# Mutating a nanobody against ribosomal protein uS17

The target is uS17, a protein of the small ribosomal subunit, here from a bacterium of the PVC group. The site our nanobody faces is mostly beta strand, with a few loop residues, including the target's C-terminal tail.

Target sequence: MAQATETTTGRGPLVGTMTGVVTSDKRDKTRTVEVNYSVKHEKYGKYLRRSTRYQVHDEKNEAKLGDTVQIARCRPLSKTKTFRLVKVVETKTL

Starting nanobody, 114 residues: QVQLVESGGGLVQAEGSLRLSCLVSGDGFDFYSLGWYRQAPGKQREFVARIRSDGTINYADSVRGRFTISKDNSKKTLYLQMGSLQPEDTAVYYCRLIAYNIYWGQGTQVTVSS

No binding was measured, so every structure and outcome here is a computed prediction. Numbering runs sequentially along each chain, without an antibody scheme.

In the starting model, the nanobody's CDR1 loop lies against target N36, Y37, S38, Y47 and R49. CDR2 reaches target G66, T68 and the stretch from E90 to L94, while CDR3 covers the area around target M18, T19, V35 and V89. Each round mutates the current lead, meaning the best design so far.

## Round 1: S33Y and Y59F

In the S33Y/Y59F variant, the predicted interaction with the target is greatly weakened. In the lead, binder S33 hydrogen-bonds to target E90, and binder Y59 only grazes target L94. The variant cannot be placed reliably, so its contacts are unknown. Tyrosine may be too bulky at position 33, but either mutation could be responsible.

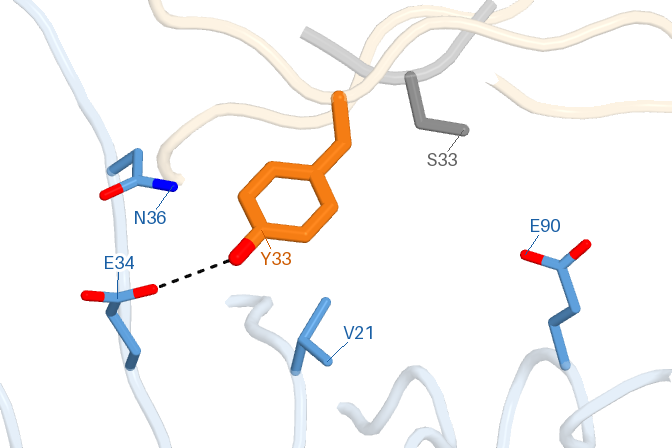
S33Y, with the old side chain in gray, the new one in orange, and target V21, E34, N36 and E90 in blue. Each close-up shows one of several predicted models, with close polar atoms joined by dashes; only those that persist from model to model count as bonds in the text.

## Round 2: F31Y and R96H

The forecast for F31Y with R96H is a severe impairment. Binder F31 rests against target N36, Y37 and R49, and binder R96 forms a salt bridge with target E90. No dependable pose emerges for the variant. Histidine is shorter than arginine and mostly uncharged, so a lost salt bridge is plausible, though the extra hydroxyl at position 31 may also matter.

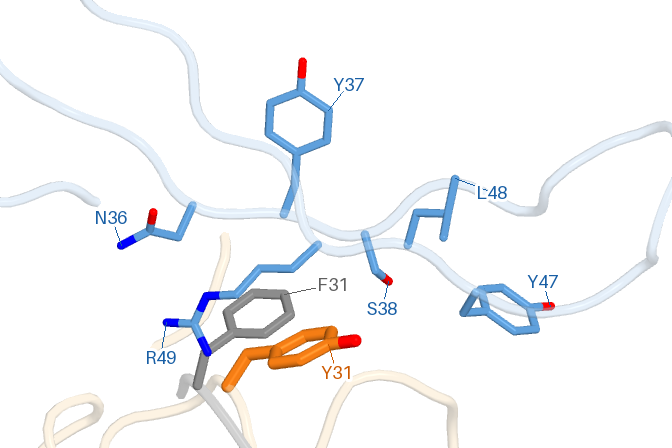
F31Y beside target N36, Y37, S38 and R49.

## Round 3: Y32S and R52L

Next come Y32S and R52L, and the predicted call is reduced binding. Binder R52 hydrogen-bonds to target T68 and the G66 backbone, pairs with E90 and leans on K92. Leucine, lacking polar side-chain groups, keeps only the K92 contact. Binder Y32 brushes target N36 through S38, whereas serine makes no consistent contact. R52L looks the likelier cause, although it is not tested alone.

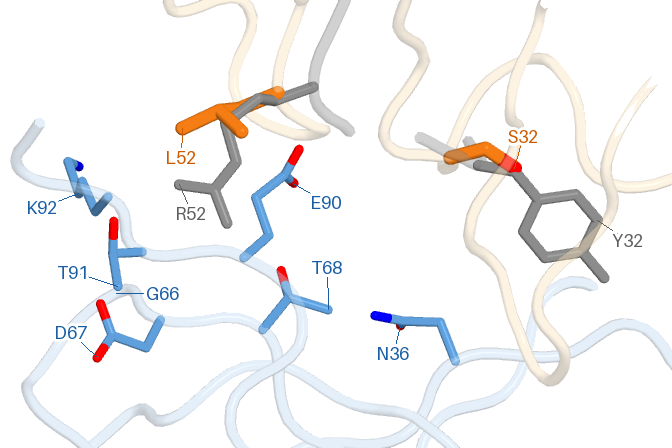
R52L and Y32S with target N36, G66, T68, E90 and K92.

## Round 4: Y59A

Applied to this binder, Y59A is predicted to be highly detrimental to binding. The tyrosine only skims target L94, yet the alanine variant has no trustworthy placement. The contacts do not explain this. One possibility is that the ring supports the nanobody's own structure around CDR2.

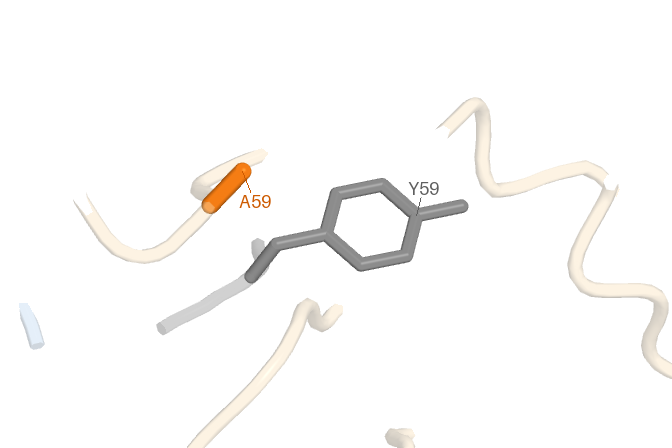
Y59A, with no target residue near enough to draw.

## Round 5: F31S

Introduced into the current lead, F31S produces a large loss in modelled binding. The phenylalanine ring offers a broad surface to target N36, Y37 and R49, and with serine the complex becomes uncertain. A small polar side chain probably cannot cover that patch.

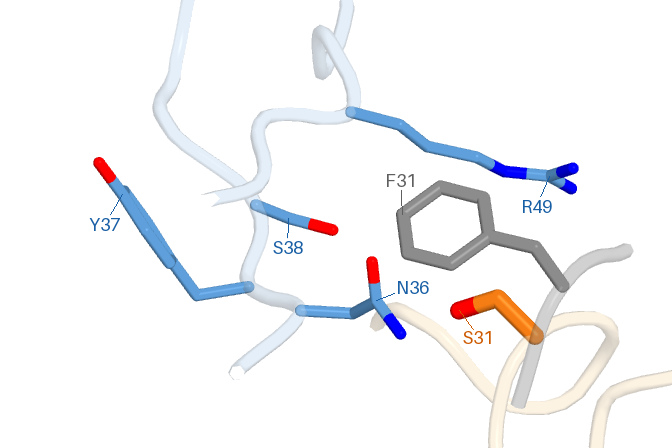
F31S next to target N36, Y37, S38 and R49.

## Round 6: R50Y

Per the model, R50Y probably lowers affinity. Binder R50 forms a salt bridge with target E90, lies against L94 and hydrogen-bonds to the backbone of T91 and K92. Tyrosine retains packing on E90 and the T91 bond, but has no charge to offer.

Nearby, binder F47 leaves target L94, and binder R52 loses its bonds to target T68 and E90. A new salt bridge from binder D54 to target K92 apparently cannot compensate. The starting design remains the lead.

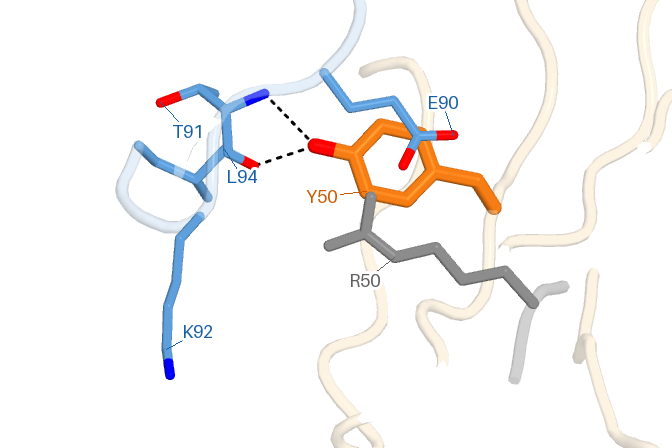
R50Y with target E90, T91, K92 and L94.

## Round 7: S53Y

With S53Y, the predicted interaction with the target is strengthened. Binder S53 has no lasting contact with the target, while tyrosine reaches target V21. Laying an aromatic ring over that hydrophobic side chain is the likely benefit, and it comes even though binder S33 loses its hydrogen bond to target E90. S53Y is carried forward in the new lead.

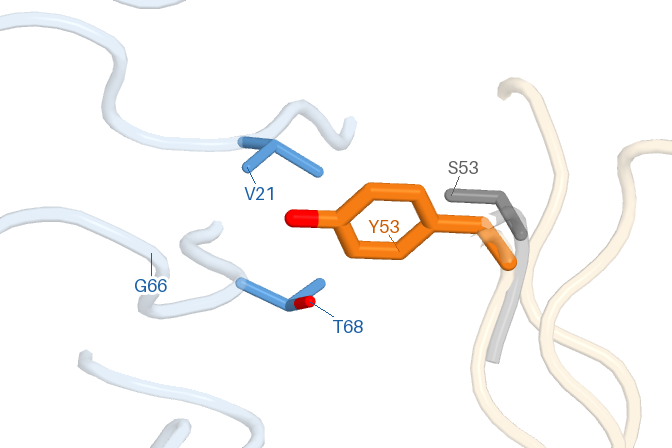
S53Y alongside target V21, G66 and T68.

## Round 8: R52Y

For R52Y, the computed verdict is a major impairment. Tyrosine sits against target E90 and K92 and bonds to the T91 and K92 backbone, but gives up arginine's salt bridge to E90 and its bonds to G66 and T68. Binder R50 also loses its hold on target K92 and L94. The ring may be competing for backbone groups that its neighbor already uses.

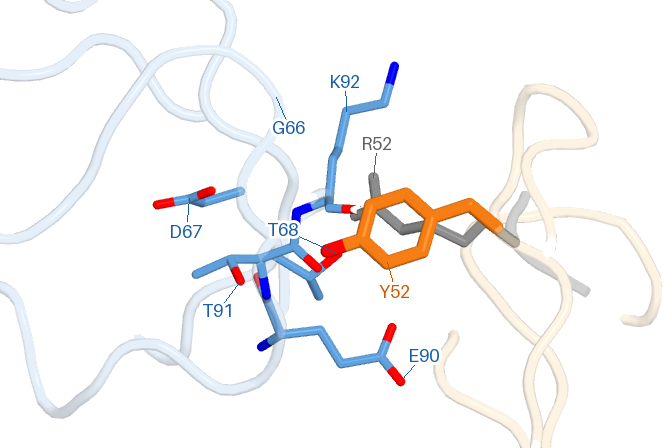
R52Y among target G66, T68, E90, T91 and K92.

## Round 9: R50E and Y100L

This round pairs R50E with Y100L, and the prediction is sharply reduced binding. The variant's position on the target is unresolved. In the lead's arrangement, R50E would swap attraction to target E90 for repulsion. Binder Y100 nestles against target M18 and V35 and bonds backbone to backbone with T19. Leucine could keep that bond but might fill the space less well. The two effects cannot be separated.

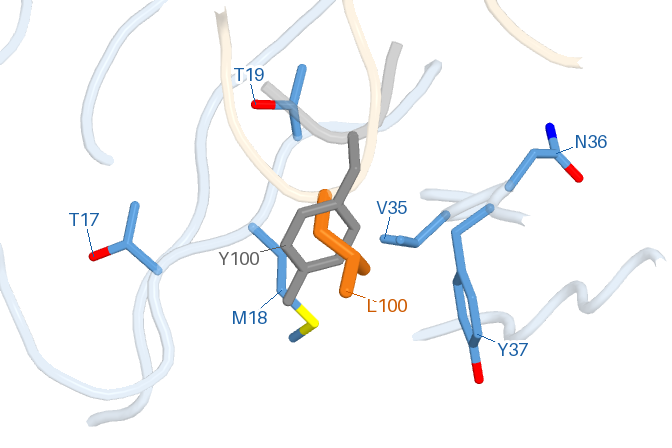
Y100L near target M18, T19, V35 and Y37.

## Round 10: R52F

R52F is expected to be very harmful to binding. Phenylalanine can reproduce neither arginine's hydrogen bonds to target G66 and T68 nor its salt bridge to E90, and the model finds no convincing pose. Together with the leucine and tyrosine variants, this suggests that bulk cannot replace charge and hydrogen-bond donors here.

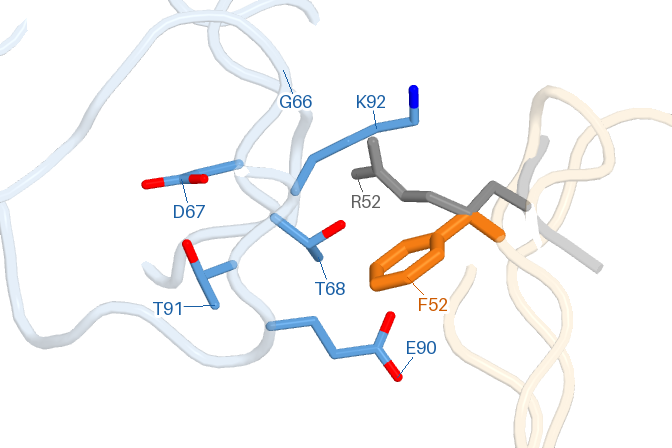
R52F with target G66, T68, E90 and K92.

## Round 11: F31W and S33W

Adding F31W and S33W to the current lead produces a steep drop in predicted binding. Binder W31 keeps phenylalanine's contacts with target N36 and R49 and extends to target R50 and S51. Binder W33 meets target V21, where serine only grazed E90.

The nanobody shifts, however. Despite new hydrogen bonds elsewhere, binder R52 loses its bonds to target T68 and E90, and binder R50 comes off target L94. The larger rings seem to gain contacts at the expense of more valuable ones.

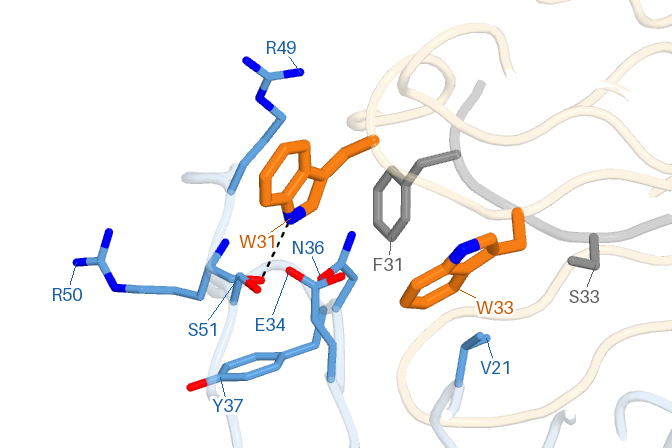
F31W and S33W with target V21, N36, R49, R50 and S51.

## Round 12: S33Y and N101H

According to the model, S33Y with N101H probably lowers affinity a great deal. Binder Y33 trades serine's faint contact with target E90 for packing on V21 and a hydrogen bond to E34. Binder position 101 hardly reaches target T17 and T19 with either side chain.

Again the pose moves, taking binder F47 and R50 off target L94 and breaking the bond from binder R52 to target G66. Bulk at position 33 is a recurring suspect, though each case includes a second mutation.

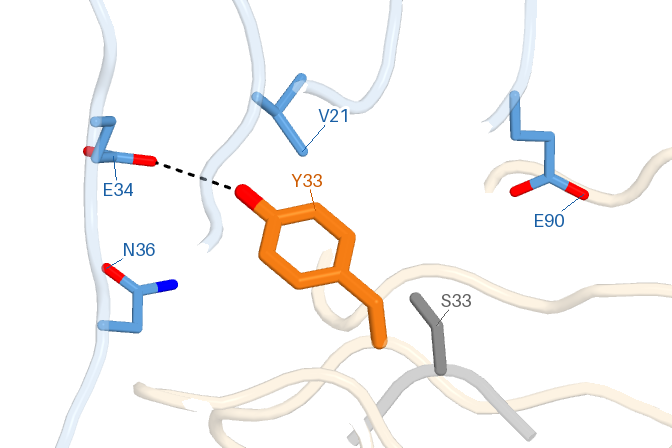
S33Y beside target V21, E34, N36 and E90.

## Round 13: I98S

In the I98S variant, the computed interaction is far weaker. Binder I98 fits against target T19, T68 and E90, bridging three separate stretches of the chain. The serine variant has no reliable pose, plausibly because the smaller side chain leaves a gap in the middle of the interface.

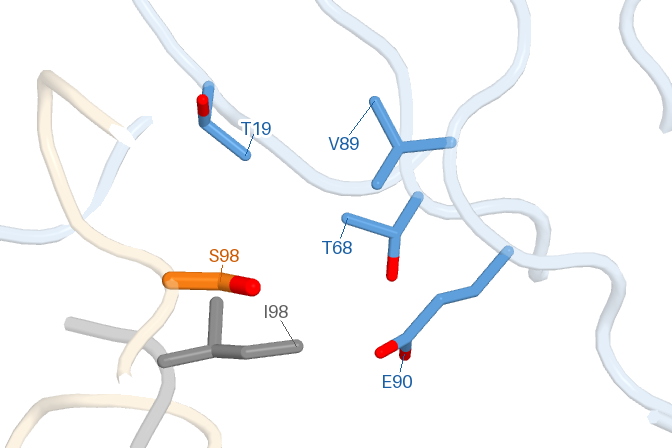
I98S with target T19, T68, V89 and E90.

## Round 14: S33D and N58K

The modelled result for S33D with N58K is a large impairment. In the lead, binder S33 lies just within reach of target E90, and binder N58 rests on target L94. The variant cannot be positioned with confidence. Aspartate could repel E90, or lysine could fit poorly against the tail, and this pair cannot tell us which.

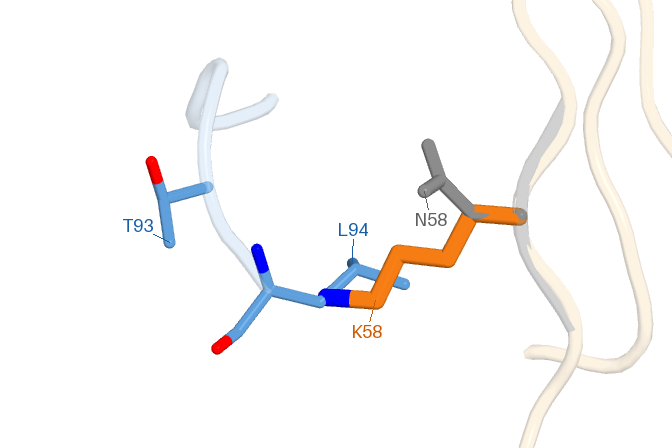
N58K near target T93 and L94, with the variant laid onto the earlier design's pose.

## Round 15: D27I and A99G

Next are D27I and A99G, and the predicted call is enhanced binding. The mutated residues themselves do little at the interface. Binder D27 lay against target Y47, whereas isoleucine only brushes S38 and Y47. Binder G99 keeps alanine's light touch on target T19 and adds one on N36.

More happens around them in CDR1. The backbone of binder G28 now bonds to target S38, binder F31 exchanges target N36 for L48, and binder Y32 settles on target N36. The gain may come from the loop seating differently, though neither mutation can take sole credit. Both join S53Y in the lead.

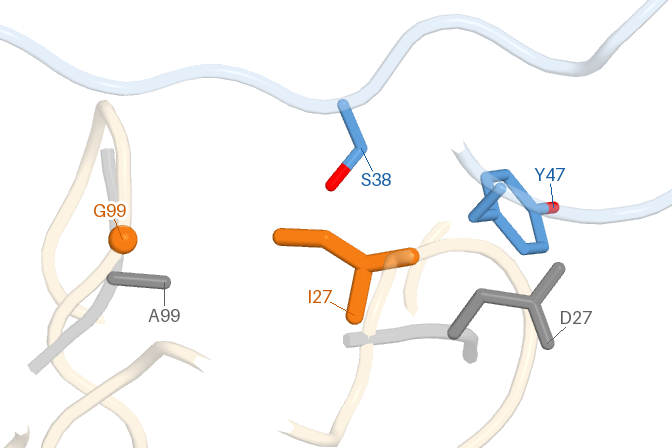
D27I and A99G, with target S38 and Y47.

## Round 16: I27L and N58R

Together, I27L and N58R are predicted to be detrimental to binding. Binder L27 skims target S38 and Y47 as isoleucine did, and binder R58 still rests on target L94. Elsewhere, binder Y32 loses its packing on target N36, while binder S33 regains its bond to target E90. These small changes do not clearly explain the decline.

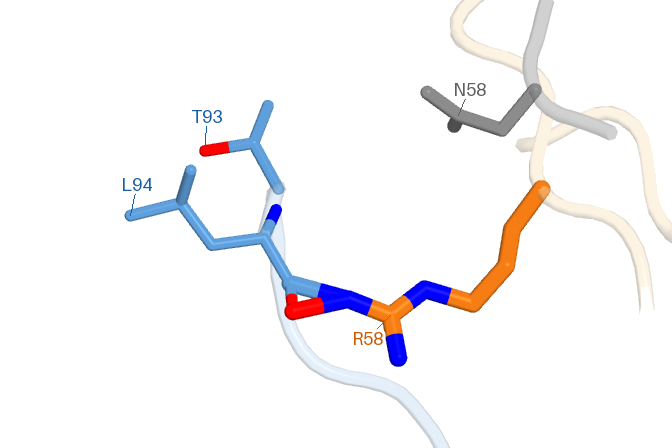
N58R beside target T93 and L94.

## Round 17: I27D and Y53S

Introduced into the current lead, I27D and Y53S produce a loss in predicted binding. Both restore starting residues, leaving only A99G. Binder D27 now packs against target S38 and Y47, bonds to S38 and forms a salt bridge with R49, much more than isoleucine does. Binder S53, however, gives up tyrosine's contact with target V21 and its bond to the G66 backbone.

The pose shifts, and other CDR1 contacts replace those gained in round 15. A99G alone falls short of the lead, despite the added salt bridges.

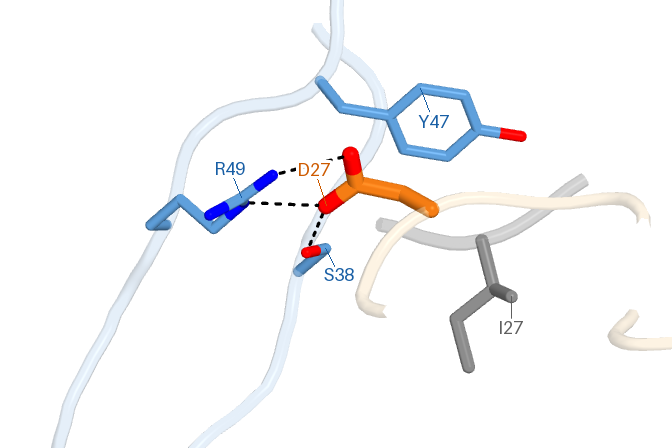
I27D with target S38, Y47 and R49.

## Round 18: R52D

Per the model, R52D probably lowers affinity drastically. Arginine's bonds to target G66, T68 and E90 vanish, and aspartate finds no steady partner. The nanobody moves, gaining some CDR1 contacts while binder R50 loses target K92 and L94. A short, negative side chain is likely a poor match for the neighborhood of target E90, and the lead stands.

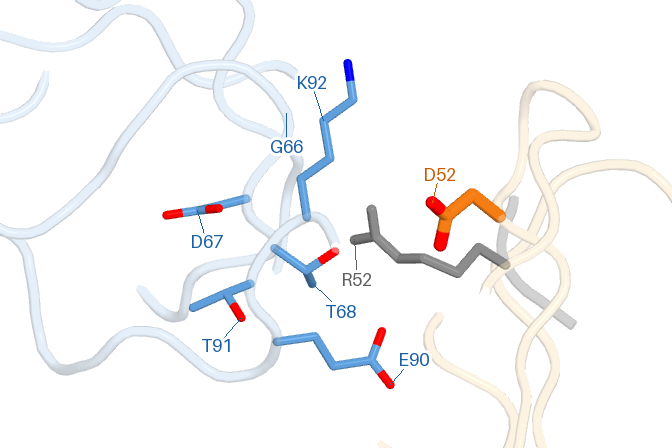
R52D with target G66, D67, T68 and E90.

## The best design: D27I, S53Y and A99G

The round 15 design is the best overall. It is predicted to bind far better than the starting nanobody, with moderate confidence in the modelled interface.

Final sequence: QVQLVESGGGLVQAEGSLRLSCLVSGIGFDFYSLGWYRQAPGKQREFVARIRYDGTINYADSVRGRFTISKDNSKKTLYLQMGSLQPEDTAVYYCRLIGYNIYWGQGTQVTVSS

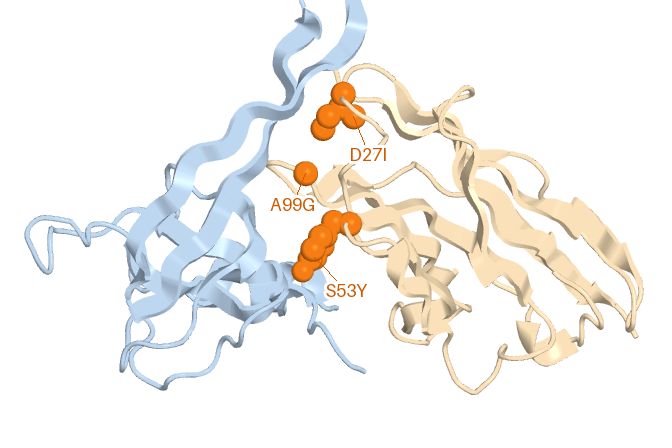
The final complex, with the target in pale blue, the binder in pale orange and the side chains that differ from the start as orange spheres.

## What this target wants from a binder

The predictions favor positive charge around target E90, supplied by binder R50, R52 and R96. R50 and R52 also donate hydrogen bonds to the target's backbone. Every variant replacing one of these arginines fares worse, although R96 is only changed as part of a pair.

Around that center, the model favors hydrophobic and aromatic side chains. Binder I98 sits between target T19, T68 and E90, binder F31 covers target S38, L48 and R49, and binder Y53 covers target V21. Binder Y100 on target M18, V35 and Y37, and binder F47 and N58 on target L94, add packing whose individual value is less certain. Binder I27 and G99 are favored as a pair, and Y59 is worth keeping despite its slight contact.

The predictions argue against shrinking binder F31 or I98 to serine, placing acidic residues near target E90, or swapping the CDR2 arginines for rings. More tentatively, they favor keeping binder position 33 small and neutral. New contacts are not expected to help if they pull the arginines away from their partners.